The target is small ribosomal subunit protein uS10.

Target sequence: MSLASRRKVRIRLYGTNPADLDQVAREIVDLAKKMGVAVRGPIPLPTKRLMVTVRRAPSGQGYHTFDHWELRISKRLIDIEASERVLRRLMTIRVPDTVKIELQLI

Starting nanobody, numbered sequentially along its chain: QVQLQESGGGLVQPGGSLRLSCAASGFEDSGSLLSWVRQAPGEGREWVSAITWNGNIYVYADSVKGRFTIARDNVKNTLYLLMDSLKSDDTAVYYCARADIFSPSLSAFDIWGQGTQVTVSS

The predicted pose of the binder on its target:
């Protein structure tokens, strides 16, 4: 059974470590090229920035301070021509914990 | 050999939240896809979401994107579906299912759980 011979897969990559993200993106593009399928990207998307405010460690003297730090979520977009064969190969890519991949069939 | 069992269904008000669980046993294949599929009364089955065994690659149906979150706990061999902003048309029996390949076609799923009922009603 093959369902993806005429479909395109949109691949959204998210991560807090841009180096890991770009390495995974490169592996996906290289995979598509080795398989001879059309590929577009990686396209960088706007980085999502989240401010997280954390209370600095309280002391027994009643003084409190705050730290805040910025969480940055980098995003990349890749579109590939997809088939059952391509989708099976995508499942074999090693993805570090800092990277998440969302697929969309279009 | 592979067995799937859903739990966590129930009655909830519109706008509410619910977490479904699917206990998976007998799995050894890290290449498998785990899915949630639902069936509303009088309707055919509708694919909802899928995730790879290792939890790094996931996909949602357009009807639930932004409201539902699929997740996997590798230590407990458990698949979750976190459902937020529930609507009455989310009322269905929710099944956990396994496929060896990524496929939106229901015929690709070879192992199914027994289902858990979710009812969204005031």
């Amino acid at each position: 059974m093959s369902l993806a011979s005429r479909r395109k897969v949109r691949i959204r990559l998210y991560g807090t470590n841009p180096a890991d993200l770009d390495q995974v993106a490169r592996e996906i593009v290289d995979l598509a090229k080795k398989m001879g399928v059309a590929v577009r990207g990686p396209i960088p998307l706007p980085t999502k920035r989240l401010m997280v405010t954390v209370r600095r460690a309280p002391s027994g003297q009643g003084y409190h301070t705050f730290d805040h730090w910025e969480l940055r979520i980098s995003k990349r977009l890749i579109d590939i021509e997809a088939s059952e064969r391509v989708l099976r190969r995508l499942m074999t890519i090693r993805v570090p914990d800092t990277v998440k991949i969302e697929l969309q069939l279009i | 050999q592979v067995q799937l069992q859903e739990s966590g269904g129930g009655l909830v008000q519109p706008g509410g939240s619910l977490r479904l669980s699917c206990a998976a046993s007998g799995f050894e294949d890290s290449g498998s896809l785990l899915s949630w599929v639902r069936q509303a009364p009088g309707e055919g089955r509708e694919w909802v979401s899928a995730i790879t065994w290792n939890g790094n690659i996931y996909v949602y149906a357009d009807s639930v994107k932004g409201r539902f979150t699929i997740a996997r706990d590798n230590v407990k061999n458990t698949l979750y579906l976190l459902m937020d902003s529930l609507k009455s048309d989310d009322t269905a029996v929710y099944y956990c299912a396994r496929a060896d390949i990524f496929s939106p076609s229901l015929s690709a799923f070879d192992i199914w759980g027994q289902g858990t009922q979710v009812t969204v009603s005031s």

All structures and binding outcomes described here come from a structure prediction model, and none has been measured.

## Round 1: positions 58 and 103

Problem: How does the nanobody fare with serine in place of Tyr58 in CDR2 and threonine in place of Ser103 in CDR3?

Solution: It scores far below the starting design, which remains the template for further changes. Binder Tyr58 makes backbone hydrogen bonds with target Ile101 and Leu103 and rests against target Ile101 and Glu102, while binder Ser103 has no steady contact. The variant cannot be placed reliably. Losing the ring is a plausible cause, but the two changes are not separated.

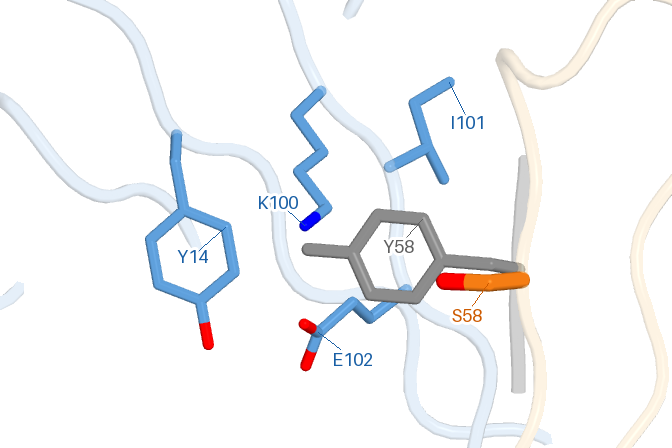
Serine (orange) in place of Tyr58 (gray), with target Tyr14, Lys100, Ile101 and Glu102 in blue. Throughout, dashed lines are the polar contacts of just the one model drawn; some don't hold up in repeat predictions, and the text doesn't count them.

## Round 2: positions 56 and 57

Problem: What comes of proline in place of Asn56 and leucine in place of Ile57, both in CDR2?

Solution: Predicted binding is greatly reduced, and no dependable pose emerges. Binder Asn56 hydrogen-bonds to the backbone of target Val99 and Ile101, while binder Ile57 nestles against target Met91, Ile101 and Leu103. Proline lacks a backbone NH and may disrupt pairing with this target strand, though leucine could also contribute.

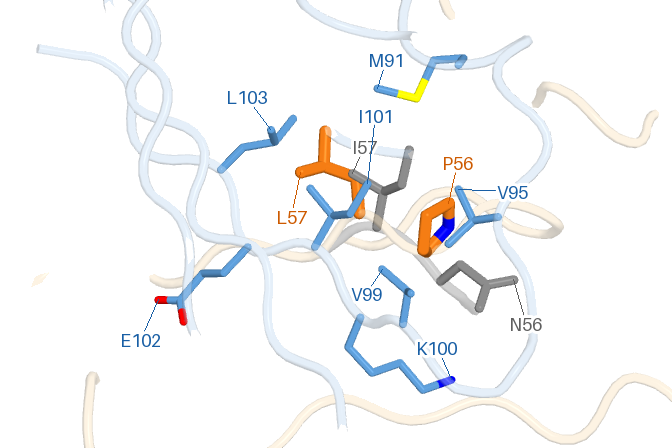
Proline and leucine in place of Asn56 and Ile57, laid onto the template's pose, with target Met91, Val95, Ile101 and Leu103.

## Round 3: positions 33 and 105

Problem: What happens with alanine in place of Leu33 in CDR1 and arginine in place of Ser105 in CDR3?

Solution: Predicted binding is improved, and both changes enter the template. Binder Arg105 forms a salt bridge with Glu84 on a target helix, where serine had no steady partner. Alanine only grazes target Met91, which leucine lay against, and binder Phe102 trades target Leu87 and Leu105 for Leu103. The new charge pair may explain the gain, but neither change is tested alone.

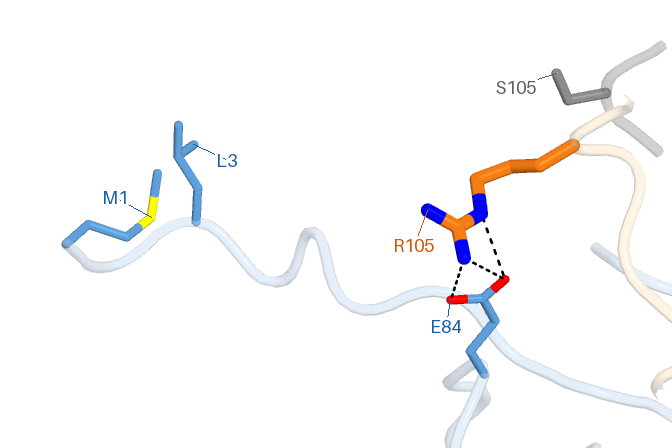
Arginine in place of Ser105, with target Met1, Leu3 and Glu84.

## Round 4: position 56

Problem: How does threonine in place of Asn56 in CDR2 compare?

Solution: It scores below the template. Threonine keeps the contact with target Val95 and the backbone pairing with target Ile101, but loses asparagine's hydrogen bond to the target backbone, at Pro96 in this template. Its shorter side chain probably cannot reach that loop.

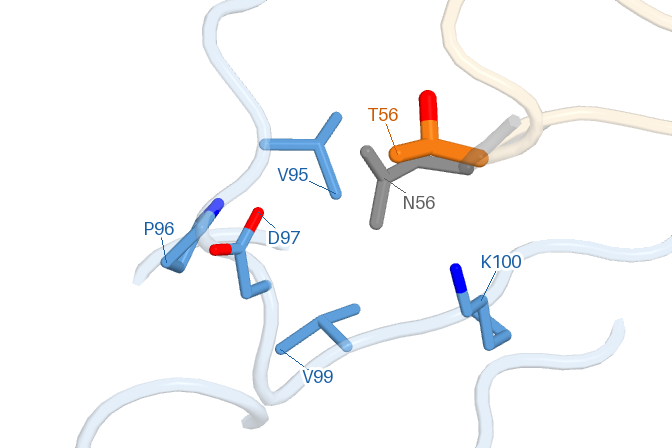
Threonine in place of Asn56, with target Val95, Pro96 and Val99.

## Round 5: position 32

Problem: What is the effect of threonine in place of Ser32 in CDR1?

Solution: Predicted binding is essentially unchanged, so serine stays. Serine only brushes target Met91, and threonine has no lasting contact, which suggests a peripheral position. A salt bridge appears between binder Asp100 and target Arg88 without a net benefit.

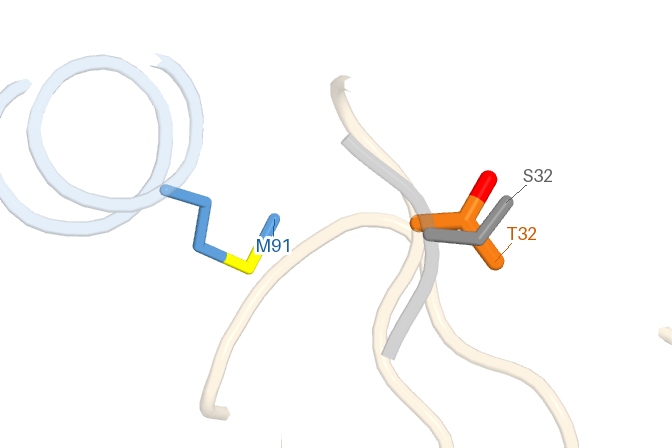
Threonine in place of Ser32, with target Met91.

## Round 6: positions 58 and 102

Problem: What follows from threonine in place of Tyr58 in CDR2 and leucine in place of Phe102 in CDR3?

Solution: The variant is expected to be a much weaker binder. Threonine preserves the backbone hydrogen bonds but gives up tyrosine's packing against target Ile101 and Glu102. Leucine keeps phenylalanine's contact with target Met91 but loses target Leu103. Either loss could matter, and backbone pairing alone seems insufficient.

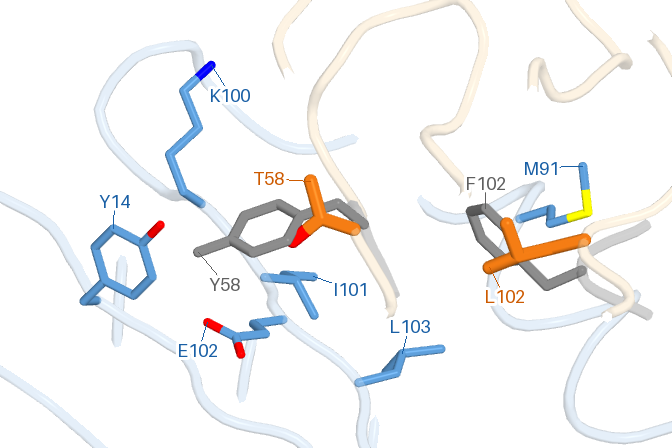
Threonine and leucine in place of Tyr58 and Phe102, with target Met91, Ile101, Glu102 and Leu103.

## Round 7: position 59

Problem: Where does leucine in place of Val59 in CDR2 leave the design?

Solution: It scores about level with the template, which keeps valine. Both side chains lean on target Leu103, so either aliphatic shape appears to serve. Binder Asp100 again pairs with target Arg88, with no overall gain.

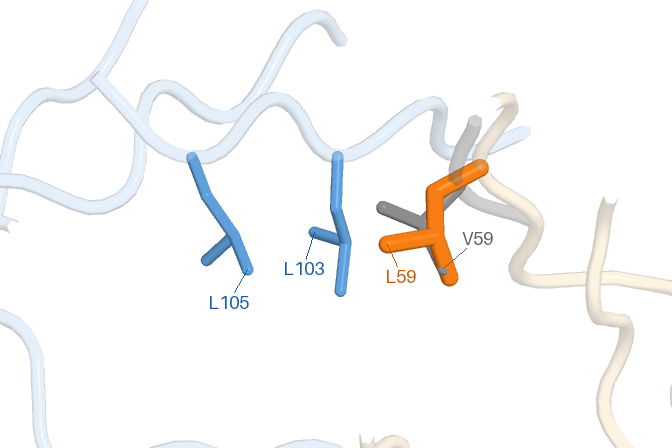
Leucine in place of Val59, with target Leu103 and Leu105.

## Round 8: position 56

Problem: What does aspartate in place of Asn56 in CDR2 do?

Solution: Predicted binding is sharply reduced, and the nanobody finds no reliable placement. Aspartate has nearly the shape of asparagine, but its carboxylate cannot donate a hydrogen bond. The likely trouble is a negative charge facing the target's backbone carbonyls around Pro96, where the amide was bonded.

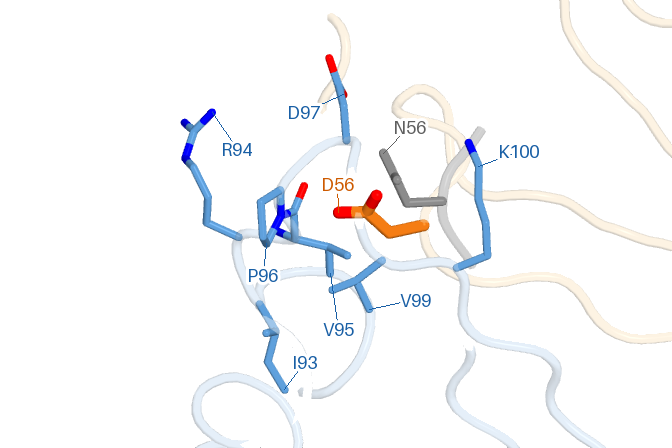
Aspartate in place of Asn56, laid onto the template's pose, with target Val95, Pro96, Asp97 and Val99.

## Round 9: position 54

Problem: How does the design respond to serine in place of Asn54 in CDR2?

Solution: It scores above the template, and serine is carried forward. Neither residue touches the target consistently, so the contacts do not explain the improvement.

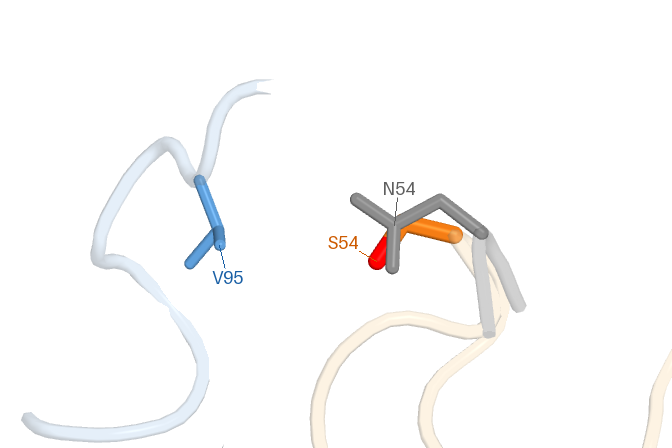
Serine in place of Asn54, with target Val95.

## Round 10: position 56

Problem: What results from glycine in place of Asn56 in CDR2?

Solution: A weaker binder is expected. The backbone bond to target Ile101 survives, but without a side chain there is no packing against target Val95 and no hydrogen bond to the backbone of target Val99. Together with threonine and aspartate, this suggests that the site favors asparagine's neutral amide.

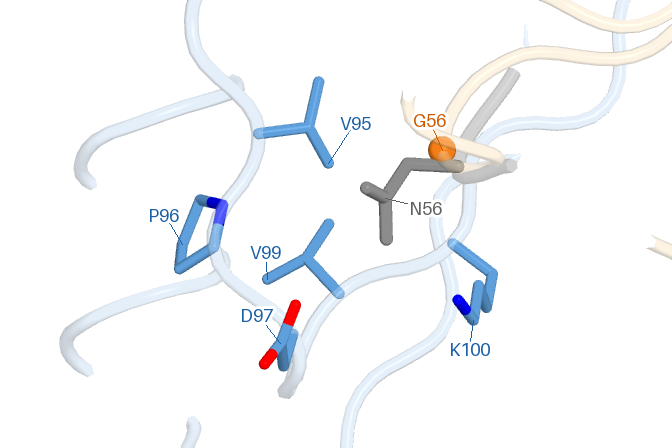
Glycine in place of Asn56, with target Val95, Pro96 and Val99.

## Round 11: positions 59 and 102

Problem: How do leucine in place of Val59 in CDR2 and tyrosine in place of Phe102 in CDR3 fare together?

Solution: The pair scores far below the template. Leucine still meets target Leu103, whereas the ring at binder position 102 leaves that residue for target Met91. Since the leucine was neutral on an earlier template, tyrosine is the likelier cause, perhaps because its hydroxyl suits this nonpolar patch poorly.

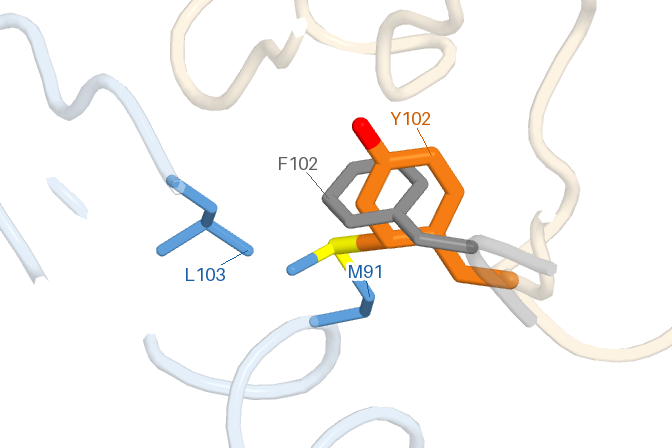
Tyrosine in place of Phe102, with target Met91 and Leu103.

## Round 12: position 52

Problem: What happens with tryptophan in place of Thr52 in CDR2?

Solution: Predicted binding is reduced. Tryptophan presses against target Met91, which threonine only skims, and binder Asn56 gains a hydrogen bond to the backbone of target Val95. These added contacts do not account for the decline, though the bulky ring may crowd its neighbors.

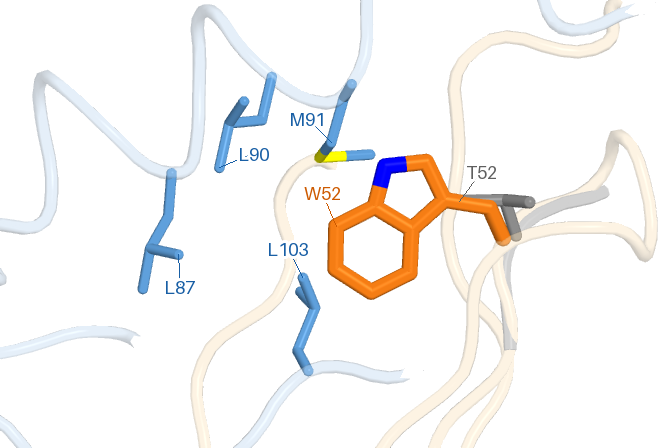
Tryptophan in place of Thr52, with target Leu87, Leu90, Met91 and Leu103.

## Round 13: positions 58 and 105

Problem: What is the outcome of threonine in place of Tyr58 in CDR2 with aspartate in place of Arg105 in CDR3?

Solution: This design is expected to be a far weaker binder. Threonine again keeps the backbone pairing without the ring's packing. Aspartate removes the salt bridge to target Glu84 and brings a like charge near it. The salt bridge from binder Lys65 to target Glu102 also disappears, as does the contact of binder Phe102 with target Leu103. Both changes may share the blame.

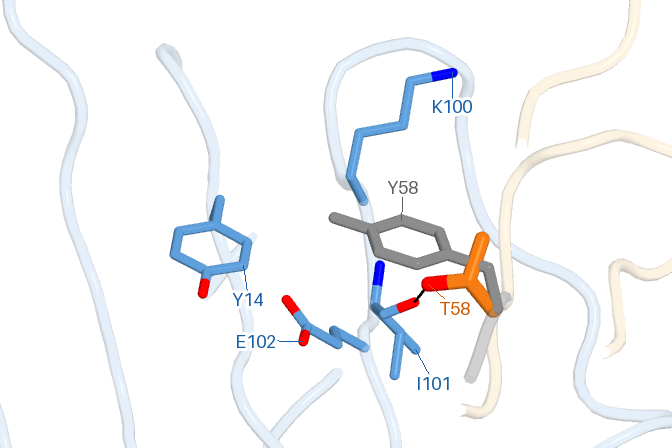
Threonine in place of Tyr58, with target Tyr14, Ile101 and Glu102.

## Round 14: position 57

Problem: How does glutamate in place of Ile57 in CDR2 compare?

Solution: It scores far below the template and yields no trustworthy pose. Binder Ile57 sits among target Val95, Ile101 and Leu103, all hydrophobic. Burying a carboxylate there would probably strip it of water without offering a partner in return.

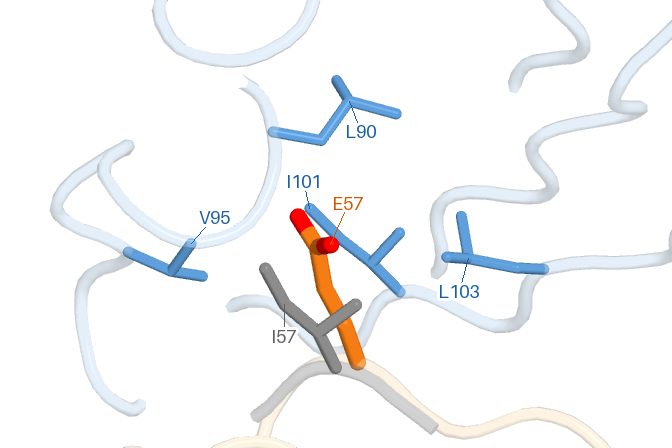
Glutamate in place of Ile57, laid onto the template's pose, with target Leu90, Val95, Ile101 and Leu103.

## Round 15: position 58

Problem: What comes of aspartate in place of Tyr58 in CDR2?

Solution: Predicted binding is greatly reduced, leaving the pose uncertain. With only one change made, the effect belongs to this position. Aspartate removes the ring that covered target Ile101 and Glu102, and its charge may also repel that glutamate.

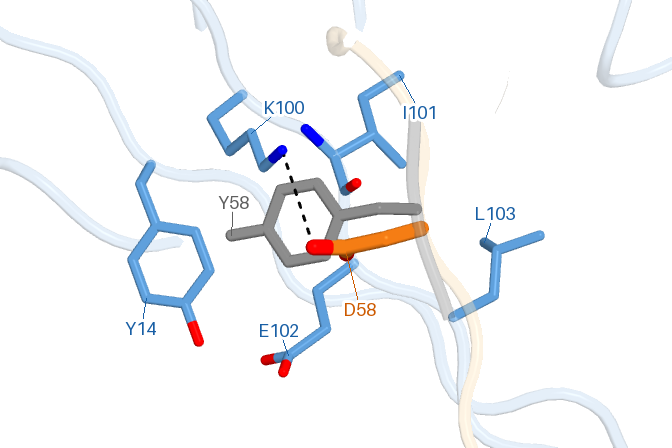
Aspartate in place of Tyr58, with target Tyr14, Ile101, Glu102 and Leu103.

## Round 16: position 105

Problem: What does leucine in place of Arg105 in CDR3 do?

Solution: The variant scores below the template. The salt bridge to target Glu84 is gone, and leucine finds no steady contact. Binder Ile101 also lets go of target Glu84 and Arg88, which suggests that arginine helps hold CDR3 against the helix.

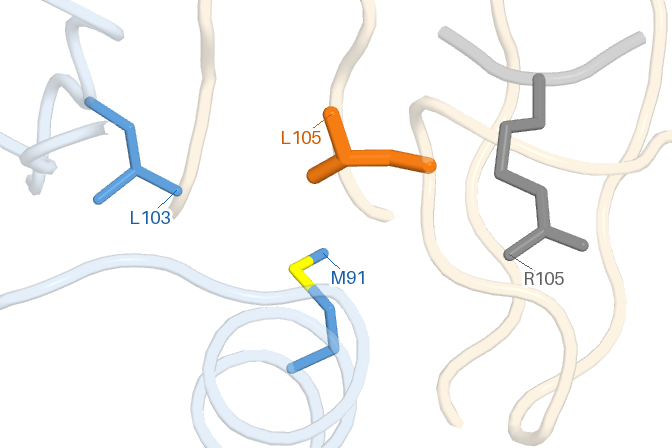
Leucine in place of Arg105, with the old binder laid onto the new pose and target Met91 and Leu103 drawn.

## Round 17: positions 58 and 101

Problem: What follows from valine in place of Tyr58 in CDR2 and asparagine in place of Ile101 in CDR3?

Solution: A much weaker binder is expected. Valine retains the backbone bonds and touches target Glu102, but no longer packs against target Ile101. In CDR3, isoleucine spanned target Glu84, Arg88 and Met91, whereas asparagine reaches only Arg88. Thinner nonpolar packing at either site could be responsible.

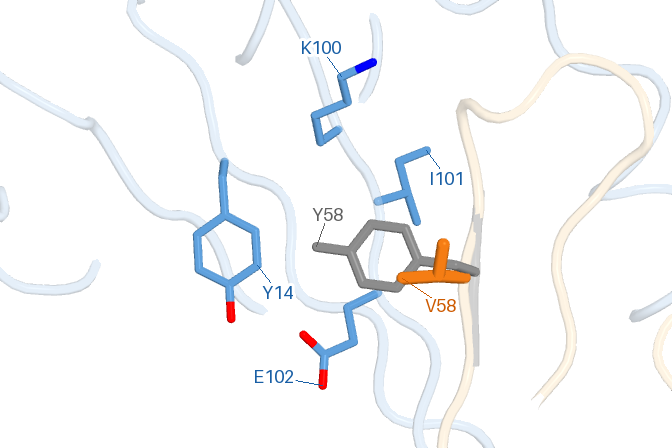
Valine in place of Tyr58, with target Tyr14, Ile101 and Glu102.

## Round 18: position 57

Problem: How does the design respond to methionine in place of Ile57 in CDR2?

Solution: Predicted binding is about the same, and isoleucine stays. Methionine holds on to target Ile101 and Leu103 while exchanging target Val95 for Leu90. Set beside glutamate, this suggests that hydrophobic character matters more here than exact shape.

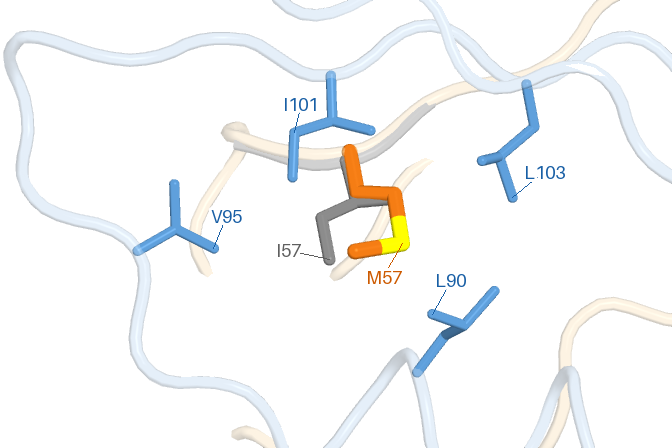
Methionine in place of Ile57, with target Leu90, Val95, Ile101 and Leu103.

## Round 19: position 102

Problem: What is the effect of isoleucine in place of Phe102 in CDR3?

Solution: The variant scores far above the template and replaces it. Phenylalanine rested only on target Leu103 in the outgoing template, while isoleucine reaches target Met91 as well. Binder Thr52 also settles against that methionine, and binder Asp100 gains a salt bridge and a backbone hydrogen bond with target Arg88. The compact, beta-branched side chain may let CDR3 sit closer to the helix.

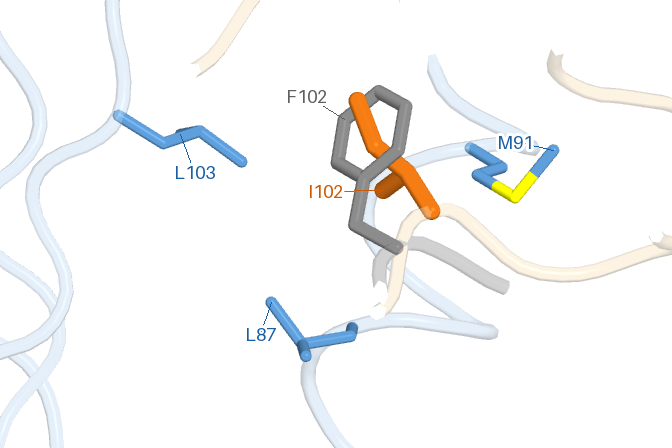
Isoleucine in place of Phe102, with target Leu87, Met91 and Leu103.

## The resulting design

The best design in the series scores far above the start and has a confidently predicted interface. It carries alanine in place of Leu33, serine in place of Asn54, isoleucine in place of Phe102 and arginine in place of Ser105.

Final sequence: QVQLQESGGGLVQPGGSLRLSCAASGFEDSGSALSWVRQAPGEGREWVSAITWSGNIYVYADSVKGRFTIARDNVKNTLYLLMDSLKSDDTAVYYCARADIISPRLSAFDIWGQGTQVTVSS

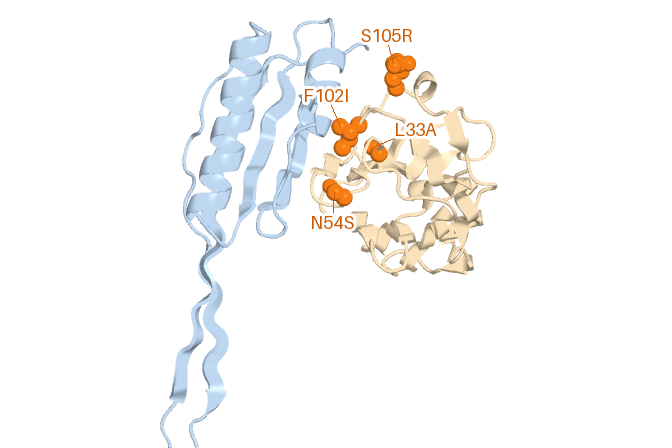
The whole final complex, with the target pale blue, the binder pale orange and the side chains that differ from the start as orange spheres.

## What the target wants

The predictions favor a CDR2 that pairs its backbone with the target strand at Ile101 and Leu103 and supports that pairing with side chains. Binder position 56 does best with asparagine, whose amide bonds to the target backbone. Position 57 suits a hydrophobic residue such as isoleucine or methionine, position 58 favors tyrosine, and position 59 accepts valine or leucine. Nearby, framework Lys65 pairs with target Glu102.

In CDR3, the predictions favor isoleucine at position 101 against the target helix, isoleucine at 102 against target Met91 and Leu103, and arginine at 105 opposite target Glu84. In the final model, binder Asp100 also pairs with target Arg88, binder Ser103 hydrogen-bonds to target Glu84, and binder Pro104 rests on target Leu105.

They disfavor negative charge at binder positions 56 to 58, threonine or glycine at 56, tryptophan at 52 and leucine at 105. Proline at 56, small residues at 58, asparagine at 101, leucine or tyrosine at 102 and aspartate at 105 also warrant caution, although the evidence against them comes mostly from paired changes.